# Editing an antibody Fv against bacterial thioredoxin

The target is a bacterial thioredoxin, a small protein that reduces disulfide bonds in other proteins.

Target sequence: MGALSVNSDNFDCEVLKCSKPVIVDFWASWCGPCMRLSPIIDEIADELSDKVKIVKVNTEENPSINTQYNVLSIPTLILFKNGKMIDSMIGVSSKKNISDWILSII

The binder is an antibody Fv, numbered sequentially along each chain rather than by an antibody scheme.

Starting design: VH: QVQLVQSGAEVKKPGASVKVSCKASGYIFTYSALHWVRQAPGQGLEWMGRIPGDSGKTKYAPRLQDRVTMTRDTSTSTVYMELSSLRSEDTAVYYCARLSWDDYYEPTVWGQGTTVTVSS VL: DVVMTQSPLSLPVTLGQPASISCKSSQSYSEKIQKYLLNWFQQRPGQSPRRLIYKASSRASGVPDRFSGSGSGTDFTLKISRVEAEDVGVYYCMQLGIFSATFGQGTRLEIK

The two are predicted to dock like this:
Amino acid sequence: MGALSVNSDNFDCEVLKCSKPVIVDFWASWCGPCMRLSPIIDEIADELSDKVKIVKVNTEENPSINTQYNVLSIPTLILFKNGKMIDSMIGVSSKKNISDWILSII
Amino acid sequence: QVQLVQSGAEVKKPGASVKVSCKASGYIFTYSALHWVRQAPGQGLEWMGRIPGDSGKTKYAPRLQDRVTMTRDTSTSTVYMELSSLRSEDTAVYYCARLSWDDYYEPTVWGQGTTVTVSS
Amino acid sequence: DVVMTQSPLSLPVTLGQPASISCKSSQSYSEKIQKYLLNWFQQRPGQSPRRLIYKASSRASGVPDRFSGSGSGTDFTLKISRVEAEDVGVYYCMQLGIFSATFGQGTRLEIK
Repeated sequence: MGALSVNSDNFDCEVLKCSKPVIVDFWASWCGPCMRLSPIIDEIADELSDKVKIVKVNTEENPSINTQYNVLSIPTLILFKNGKMIDSMIGVSSKKNISDWILSII
Repeated sequence: QVQLVQSGAEVKKPGASVKVSCKASGYIFTYSALHWVRQAPGQGLEWMGRIPGDSGKTKYAPRLQDRVTMTRDTSTSTVYMELSSLRSEDTAVYYCARLSWDDYYEPTVWGQGTTVTVSS
Repeated sequence: DVVMTQSPLSLPVTLGQPASISCKSSQSYSEKIQKYLLNWFQQRPGQSPRRLIYKASSRASGVPDRFSGSGSGTDFTLKISRVEAEDVGVYYCMQLGIFSATFGQGTRLEIK
């Protein structure tokens, strides 16, 4: 299944109004580290689908979302819970570290 | 091996333009952005702007945005920096660089530099 | 615009002694963001710059362990535990953001 792509048109519905915790992966195709992280995010999205929703936002296509959440570098993962930003993880990390981080805060 | 190879030195008169090339090899060109950084004699490093290989959507330093243009050619993996209305203070070494947030996953690489001399 | 301010601008050091260079950012972001954006470069005479430190404290490949980076908030430090002759050059901090990058003024390290 992998992580769902989200944009400014559906961000409110898919992220802010979602009853499950949501992880948003901010990325761009010109970001080498982002491209390395992408398959890891897809695996986690599948493995933790009963506990968390994981979506991707392309920063090149969604500048308003970047500004709203102060996304100043990529990759950046932001956790939302009940429509509010709770925590973030910046940069590339291992599948285990990202999974442990998610599970520790949901 | 990642390499950035720049075009040769230029001598220009005030009011002219200069176009410096930077040919990338050893990585997927569209998966990175290239930056231009200049250094006047005896001075520090000044960031000029960057251009993503895939989109070509540039960002320029505000001091230079009226005079600098960056383009790229994905078929040759080459970026170009053009600076117009040259002045003597534009005399500098011009570097292209791949600057990454995470050096482990995407190592930083600098070109060899291109000397541009602006004199009457 | 973000301004990166280095001190000192000139740093004469006795061979074998420690050196310390400060870098301060004019823009306050969260601690996580600030550390992620902060880099140190070395430029030896006549050479292109070389990255020493990224993410405030991570050494780039091939950088000797006598170089270390630290800091939090807007204040960052590059330390050289024992200066060697090959360390002569100019050191720059740099903040790398998605929209722009900014270098500090540089610190010239010399052996006295």

The site spans the target's Ser29 to Arg36, its Leu72 to Ile74 loop, and the strand and loop from Asp87 to Val92. At the start, the heavy chain covers the first stretch, and both chains reach the others.

Every structure and binding effect described here is a computational prediction, not a measurement. Each round edits the best design so far, called the reference, and is compared with it.

## Round 1: light-chain Tyr29→Met

Does light-chain Tyr29→Met leave predicted affinity intact?

Result: No, predicted affinity drops sharply, and the reference stays. This CDR-L1 tyrosine rests against target Leu72, whereas the methionine variant cannot be placed reliably on the target. A flexible side chain may be a poor substitute for the ring's firm surface.

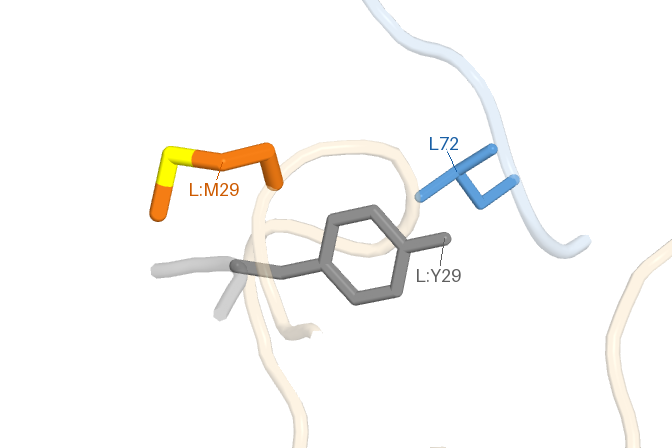
Light-chain Tyr29→Met laid onto the reference pose near target Leu72, with the old side chain gray, the new one orange and the target blue. Each close-up shows one of several predicted models, with close polar atoms joined by dashes; some don't hold up in repeat predictions, and the text doesn't count them.

## Round 2: heavy-chain Asp102→Glu

Is the heavy-chain Asp102→Glu variant predicted to be a poorer binder than the reference?

Result: No, it is a far better predicted binder and becomes the reference. Either acid at this CDR-H3 position lies against target Pro33. Elsewhere, heavy-chain Arg50 gains a salt bridge to target Glu60, light-chain Ile98 trades target Ile74 for Val71, and light-chain Ile33 leaves target Ile90. The local contact does not explain the gain, which may come from the wider interface settling differently.

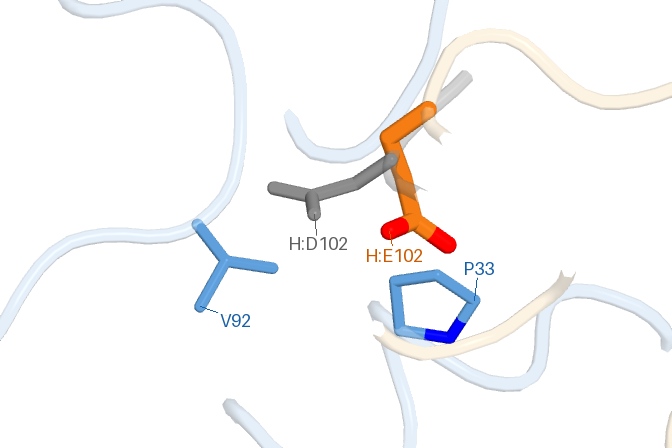
Heavy-chain Asp102→Glu beside target Pro33 and Val92.

## Round 3: heavy-chain Asp54→Asn and Trp101→Tyr, light-chain Lys32→Val

Are these edits together neutral for predicted binding?

Result: No, they are predicted to be highly detrimental and are dropped. In the reference, heavy-chain Asp54 in CDR-H2 hydrogen-bonds to target Ser29, and heavy-chain Trp101 in CDR-H3 nestles against target Trp30, Ser73 and Ile74. Light-chain Lys32 in CDR-L1 forms a salt bridge with target Asp87, bonds to the Ser88 backbone and touches Ile90.

Valine cannot supply lysine's polar interactions, but the variant has no trustworthy pose, and no single edit can be blamed.

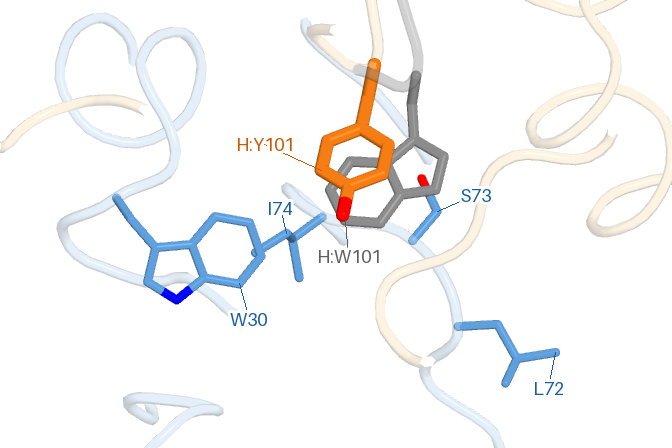
Heavy-chain Trp101→Tyr with target Trp30, Leu72, Ser73 and Ile74.

## Round 4: heavy-chain Trp101→Phe

What is the verdict on heavy-chain Trp101→Phe: a help, a hindrance, or neither?

Result: A major hindrance to predicted binding, so tryptophan stays. Phenylalanine still meets target Trp30, Ser73 and Ile74. However, heavy-chain Ser32 loses its backbone hydrogen bond with target Trp30, and light-chain Ile98 gives up target Thr59 and Val71 for Ile74. The larger indole ring may fill this space in a way that supports neighboring contacts.

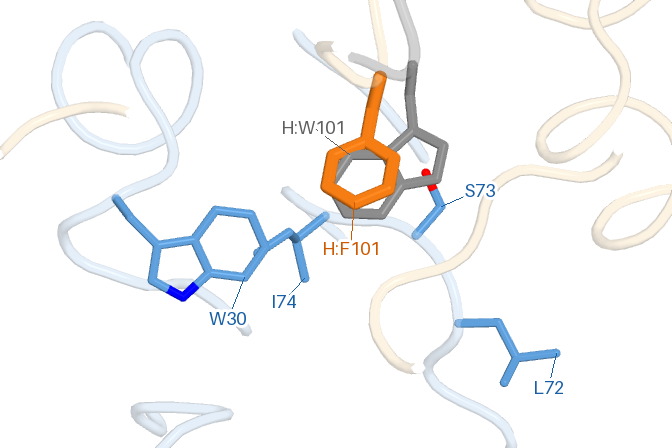
Heavy-chain Trp101→Phe with target Trp30, Leu72, Ser73 and Ile74.

## Round 5: light-chain Ile98→Phe

Does light-chain Ile98→Phe improve predicted binding, or is it a liability?

Result: It is a serious predicted liability and is not kept. This CDR-L3 isoleucine contacts target Trp30, Thr59, Val71, Leu72 and Ser73, and its backbone hydrogen-bonds to that of Leu72. Phenylalanine touches target Thr59, Leu72 and Ile74 and loses the bond, suggesting that its ring is too bulky for the loop to seat closely.

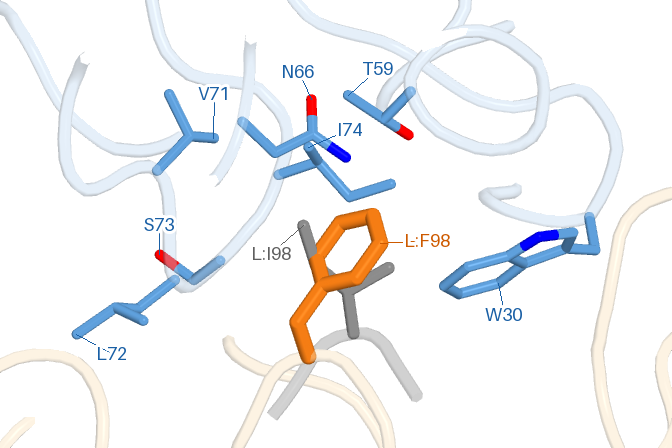
Light-chain Ile98→Phe among target residues including Trp30, Thr59, Val71, Leu72 and Ile74.

## Round 6: heavy-chain Thr30→Leu and Trp101→Tyr, light-chain Phe99→Tyr

Does this combination leave modelled affinity intact?

Result: No, modelled affinity drops, and the reference stands. Heavy-chain position 30 in CDR-H1 only grazes target Ser29 and Trp30 with either residue. Heavy-chain Tyr101 keeps target Trp30 and Ile74 but loses Ser73. Light-chain position 99 in CDR-L3 exchanges contact with target Pro63 for a hydrogen bond to Asn66.

Heavy-chain Glu102 gains a bond to the target Val92 backbone, but the losses of round 4 recur. That casts suspicion on replacing the tryptophan, without isolating it.

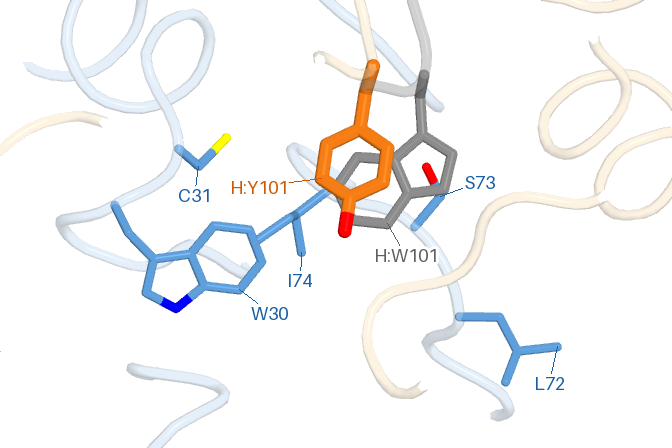
Heavy-chain Trp101→Tyr with target Trp30, Cys31, Leu72, Ser73 and Ile74.

## Round 7: heavy-chain Thr30→Glu, light-chain Ile33→Glu and Gly97→Asp

Is this variant expected to be a poorer binder than the reference?

Result: No, its predicted binding is about equivalent, and the reference is retained. Heavy-chain Glu30 stays at the fringe, as threonine does. In CDR-L1, light-chain Glu33 only brushes target Leu72, where isoleucine packs, while light-chain Asp97 in CDR-L3 meets that leucine more fully than glycine. These shifts may offset each other, and none of the new acids finds a salt bridge.

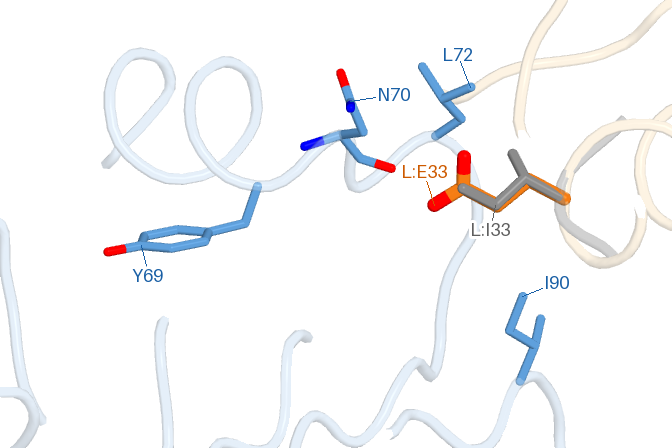
Light-chain Ile33→Glu near target Tyr69, Asn70, Leu72 and Ile90.

## Round 8: heavy-chain Thr30→Leu and Glu102→Asp, light-chain Gly97→Phe

Is this set neutral as far as computed binding goes?

Result: No, it is predicted to be beneficial, and all three edits enter the reference. Heavy-chain Leu30 has no lasting target contact, heavy-chain Asp102 still meets target Pro33, and light-chain Phe97, like glycine, skims target Leu72.

Heavy-chain Glu106 gains a hydrogen bond to the target Gly32 backbone, and heavy-chain Tyr105 reaches target Pro33, while heavy-chain Tyr31 and Ser32 lose their backbone bonds. These exchanges do not clearly explain the gain, but glutamate at heavy-chain 102 is evidently dispensable in this combination.

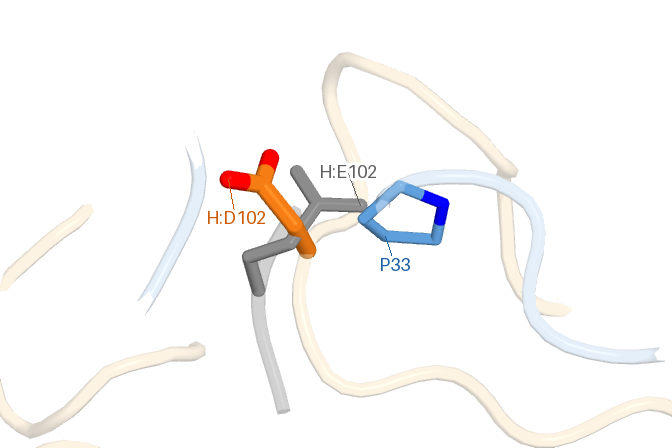
Heavy-chain Glu102→Asp beside target Pro33.

## Round 9: heavy-chain Arg50→His and Pro52→Asn, light-chain Ile98→Met

Are these edits a help, a hindrance, or neither?

Result: A large hindrance to predicted binding, and none is kept. In the reference's CDR-H2, heavy-chain Arg50 pairs with target Glu60 and heavy-chain Pro52 leans on target Trp30. Light-chain Ile98 fits along the target's Leu72 loop. The variant yields no dependable pose. Shorter, mostly neutral histidine, polar asparagine and flexible methionine could each disturb these interactions.

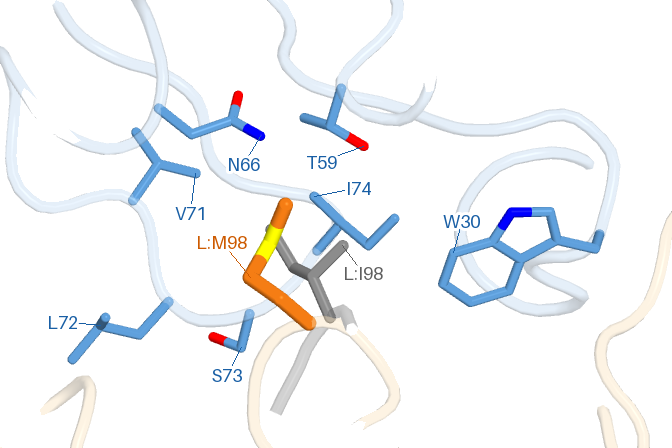
Light-chain Ile98→Met laid onto the reference pose, near target residues including Trp30, Thr59, Val71 and Leu72.

## Round 10: light-chain Ile33→His, Tyr36→Trp and Phe99→Arg

Does this trio improve modelled binding, or is it a liability?

Result: It is a predicted liability, so the reference holds. Light-chain His33 keeps isoleucine's contacts and adds a hydrogen bond to the target Asn70 backbone. Light-chain position 99 shifts from target Glu60 to Pro63.

In CDR-L1, light-chain Trp36 retains target Ile90 and Gly91 but loses tyrosine's contact with Ser73 and its bond to the Ile74 backbone. The missing hydroxyl may matter, though that edit is not tested alone.

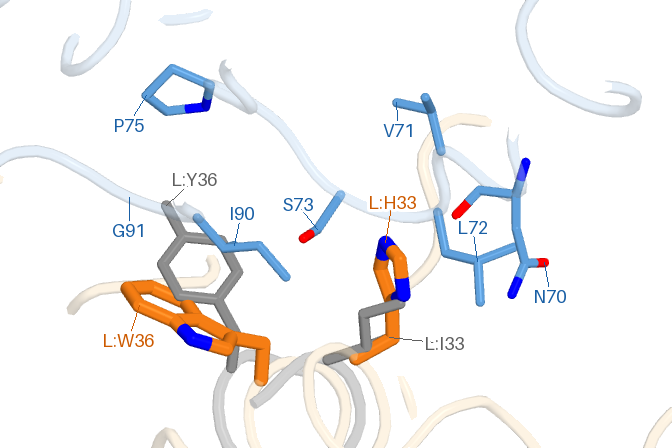
Light-chain Tyr36→Trp and Ile33→His with target residues including Asn70, Leu72, Ser73, Ile90 and Gly91.

## Round 11: heavy-chain Ala33→Trp, Asp54→Ser and Tyr105→Asp

Do these edits leave predicted affinity where it is?

Result: No, predicted affinity actually increases, and this variant becomes the reference. Heavy-chain Trp33 in CDR-H1 meets target Trp30, as alanine does, but offers a broader surface. Heavy-chain Ser54 keeps the hydrogen bond to target Ser29, packs against it and adds a bond to the Trp30 backbone. Heavy-chain Asp105 in CDR-H3 retains target Pro33 but gives up tyrosine's contacts with Arg36 and Val92.

The backbone bonds of heavy-chain Tyr31 and Ser32 also return. A closer fit around target Trp30 is plausible, but the credit belongs to the set.

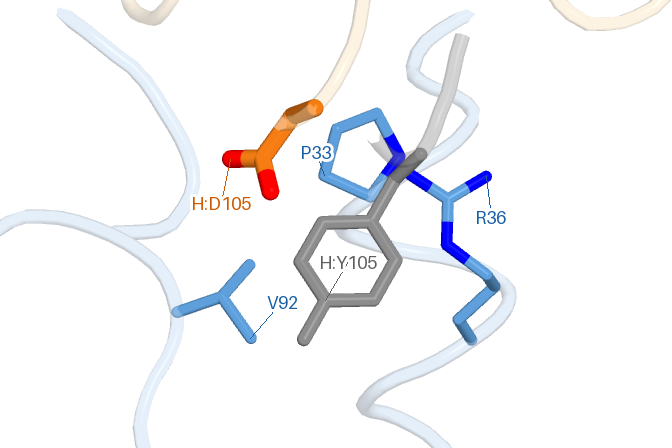
Heavy-chain Tyr105→Asp near target Pro33, Arg36 and Val92.

## Round 12: heavy-chain Trp101→Tyr

Is the heavy-chain Trp101→Tyr variant a poorer predicted binder than the reference?

Result: Yes, it is predicted to be far poorer and is discarded. Tyrosine keeps target Ser73 but loses Trp30 and Ile74. With this edit now isolated, both single-ring replacements point to a need for tryptophan's broad ring system.

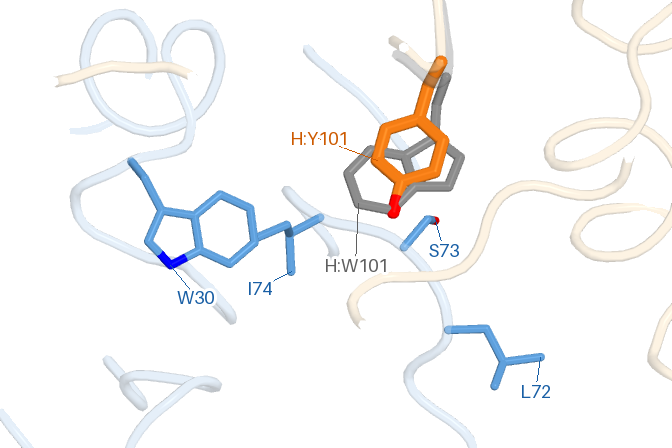
Heavy-chain Trp101→Tyr beside target Trp30, Leu72, Ser73 and Ile74.

## Round 13: heavy-chain Ser32→Asn, Arg50→Ser and Ser54→Phe

Is this combination neutral for modelled binding?

Result: No, it is predicted to be very detrimental, leaving the reference unchanged. Heavy-chain Asn32 in CDR-H1 loses the backbone bond to target Trp30, and heavy-chain Ser50 loses the salt bridge to target Glu60. Heavy-chain Phe54, lacking a hydroxyl, forfeits the bonds to target Ser29 and Trp30. A new hydrogen bond from heavy-chain Ser55 to target Glu60 apparently cannot offset these combined losses.

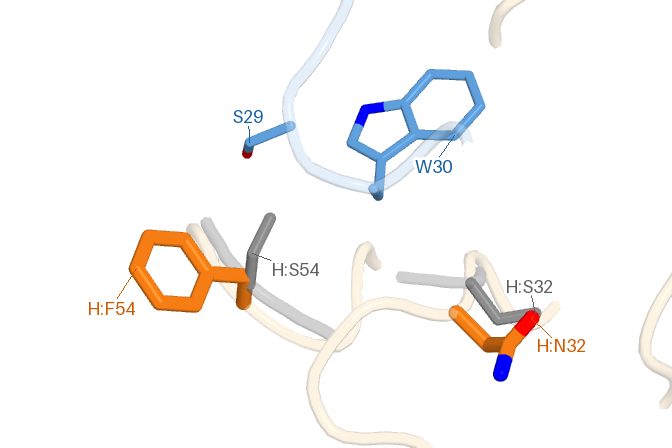
Heavy-chain Ser54→Phe and Ser32→Asn beside target Ser29 and Trp30.

## Round 14: heavy-chain Asp105→Arg

What is the verdict on heavy-chain Asp105→Arg: help, hindrance, or neither?

Result: A hindrance to predicted binding, so aspartate stays. Arginine leaves target Pro33 and lies against target Arg36, bringing positive charges together. Repulsion is a likely cost, even though heavy-chain Glu106 gains a salt bridge to that same target arginine. Heavy-chain Trp101 also loses contact with target Trp30.

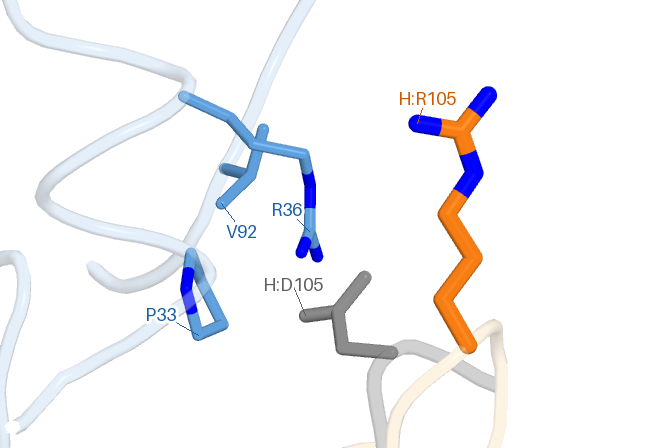
Heavy-chain Asp105→Arg near target Pro33, Arg36 and Val92.

## Round 15: light-chain Ile98→Ser

Does light-chain Ile98→Ser improve computed binding, or is it a liability?

Result: It is a severe predicted liability, and isoleucine remains. The reference residue touches target Thr59, Val71, Leu72 and Ser73 and pairs with the Leu72 backbone. With serine, the binder's placement is uncertain. A small polar side chain probably cannot fill this largely nonpolar patch.

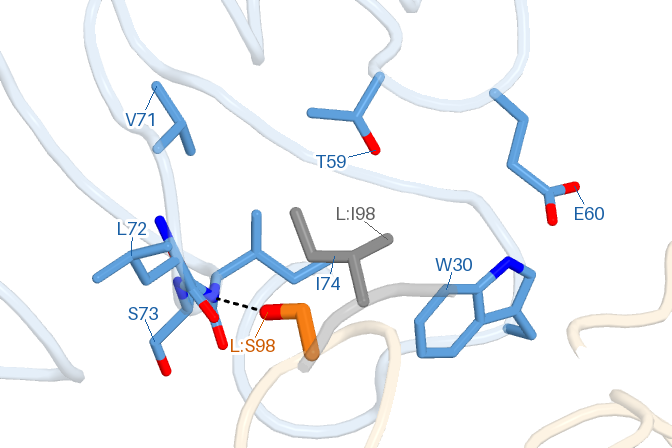
Light-chain Ile98→Ser overlaid on the reference pose, near target residues including Thr59, Val71, Leu72 and Ser73.

## Round 16: light-chain Leu96→Asp

Does light-chain Leu96→Asp leave expected affinity intact?

Result: No, predicted affinity falls steeply, and the edit is dropped. This CDR-L3 leucine makes only glancing contact with target Leu72, yet the variant has no reliable pose. Direct contacts do not explain the loss. Leucine may support the loop's shape in a way that charged aspartate cannot.

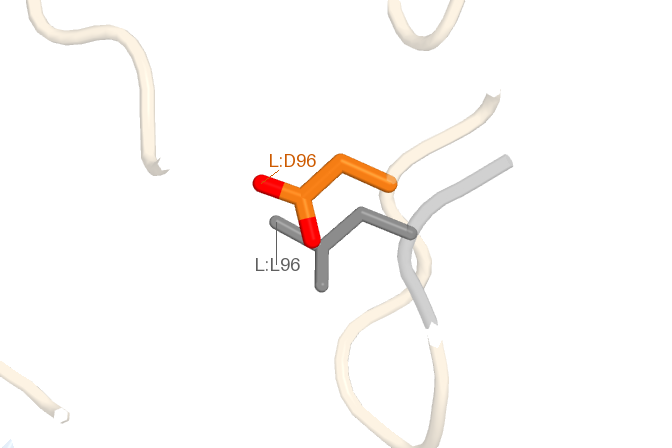
Light-chain Leu96→Asp, with no target residue close enough to be drawn.

## The final design

The best design overall is the reference from round 11, predicted to bind far better than the start. It carries heavy-chain Thr30→Leu, Ala33→Trp, Asp54→Ser and Tyr105→Asp, plus light-chain Gly97→Phe. Heavy-chain position 102 is back to its original aspartate.

Final design: VH: QVQLVQSGAEVKKPGASVKVSCKASGYIFLYSWLHWVRQAPGQGLEWMGRIPGSSGKTKYAPRLQDRVTMTRDTSTSTVYMELSSLRSEDTAVYYCARLSWDDYDEPTVWGQGTTVTVSS VL: DVVMTQSPLSLPVTLGQPASISCKSSQSYSEKIQKYLLNWFQQRPGQSPRRLIYKASSRASGVPDRFSGSGSGTDFTLKISRVEAEDVGVYYCMQLFIFSATFGQGTRLEIK

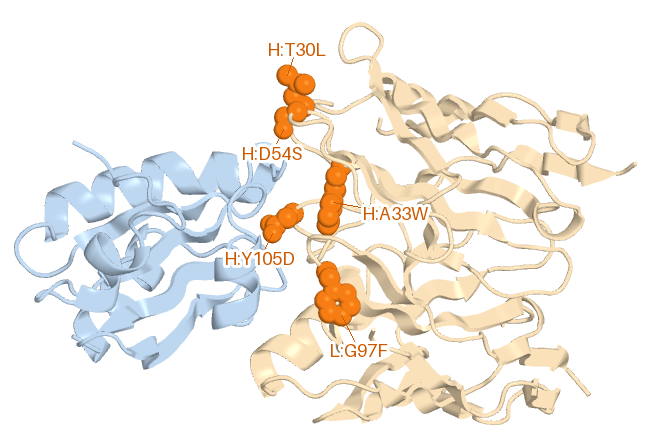
The final complex, with the target pale blue, the binder pale orange and side chains that differ from the start as orange spheres.

## What does this target want from a binder?

The predictions favor closely fitted nonpolar side chains around target Trp30 and Val71 to Ile74. Single edits give the clearest support to tryptophan at heavy-chain 101, isoleucine at light-chain 98 and tyrosine at light-chain 29, with leucine at light-chain 96 possibly acting indirectly.

Around this core, the favored design pairs heavy-chain Arg50 with target Glu60 and light-chain Lys32 with target Asp87. Heavy-chain Ser54 and the backbones of heavy-chain Tyr31 and Ser32 hydrogen-bond along target Ser29 to Gly32. Aromatic packing comes from heavy-chain Trp33 on target Trp30, light-chain Tyr36 on target Ile90 and light-chain Phe97 on target Leu72. These preferences are less certain, since none is tested alone.

The predictions argue against smaller rings at heavy-chain 101, bulky aromatic or small polar residues at light-chain 98, methionine at light-chain 29 and aspartate at light-chain 96. At heavy-chain 105, near target Arg36, they favor aspartate over positively charged arginine.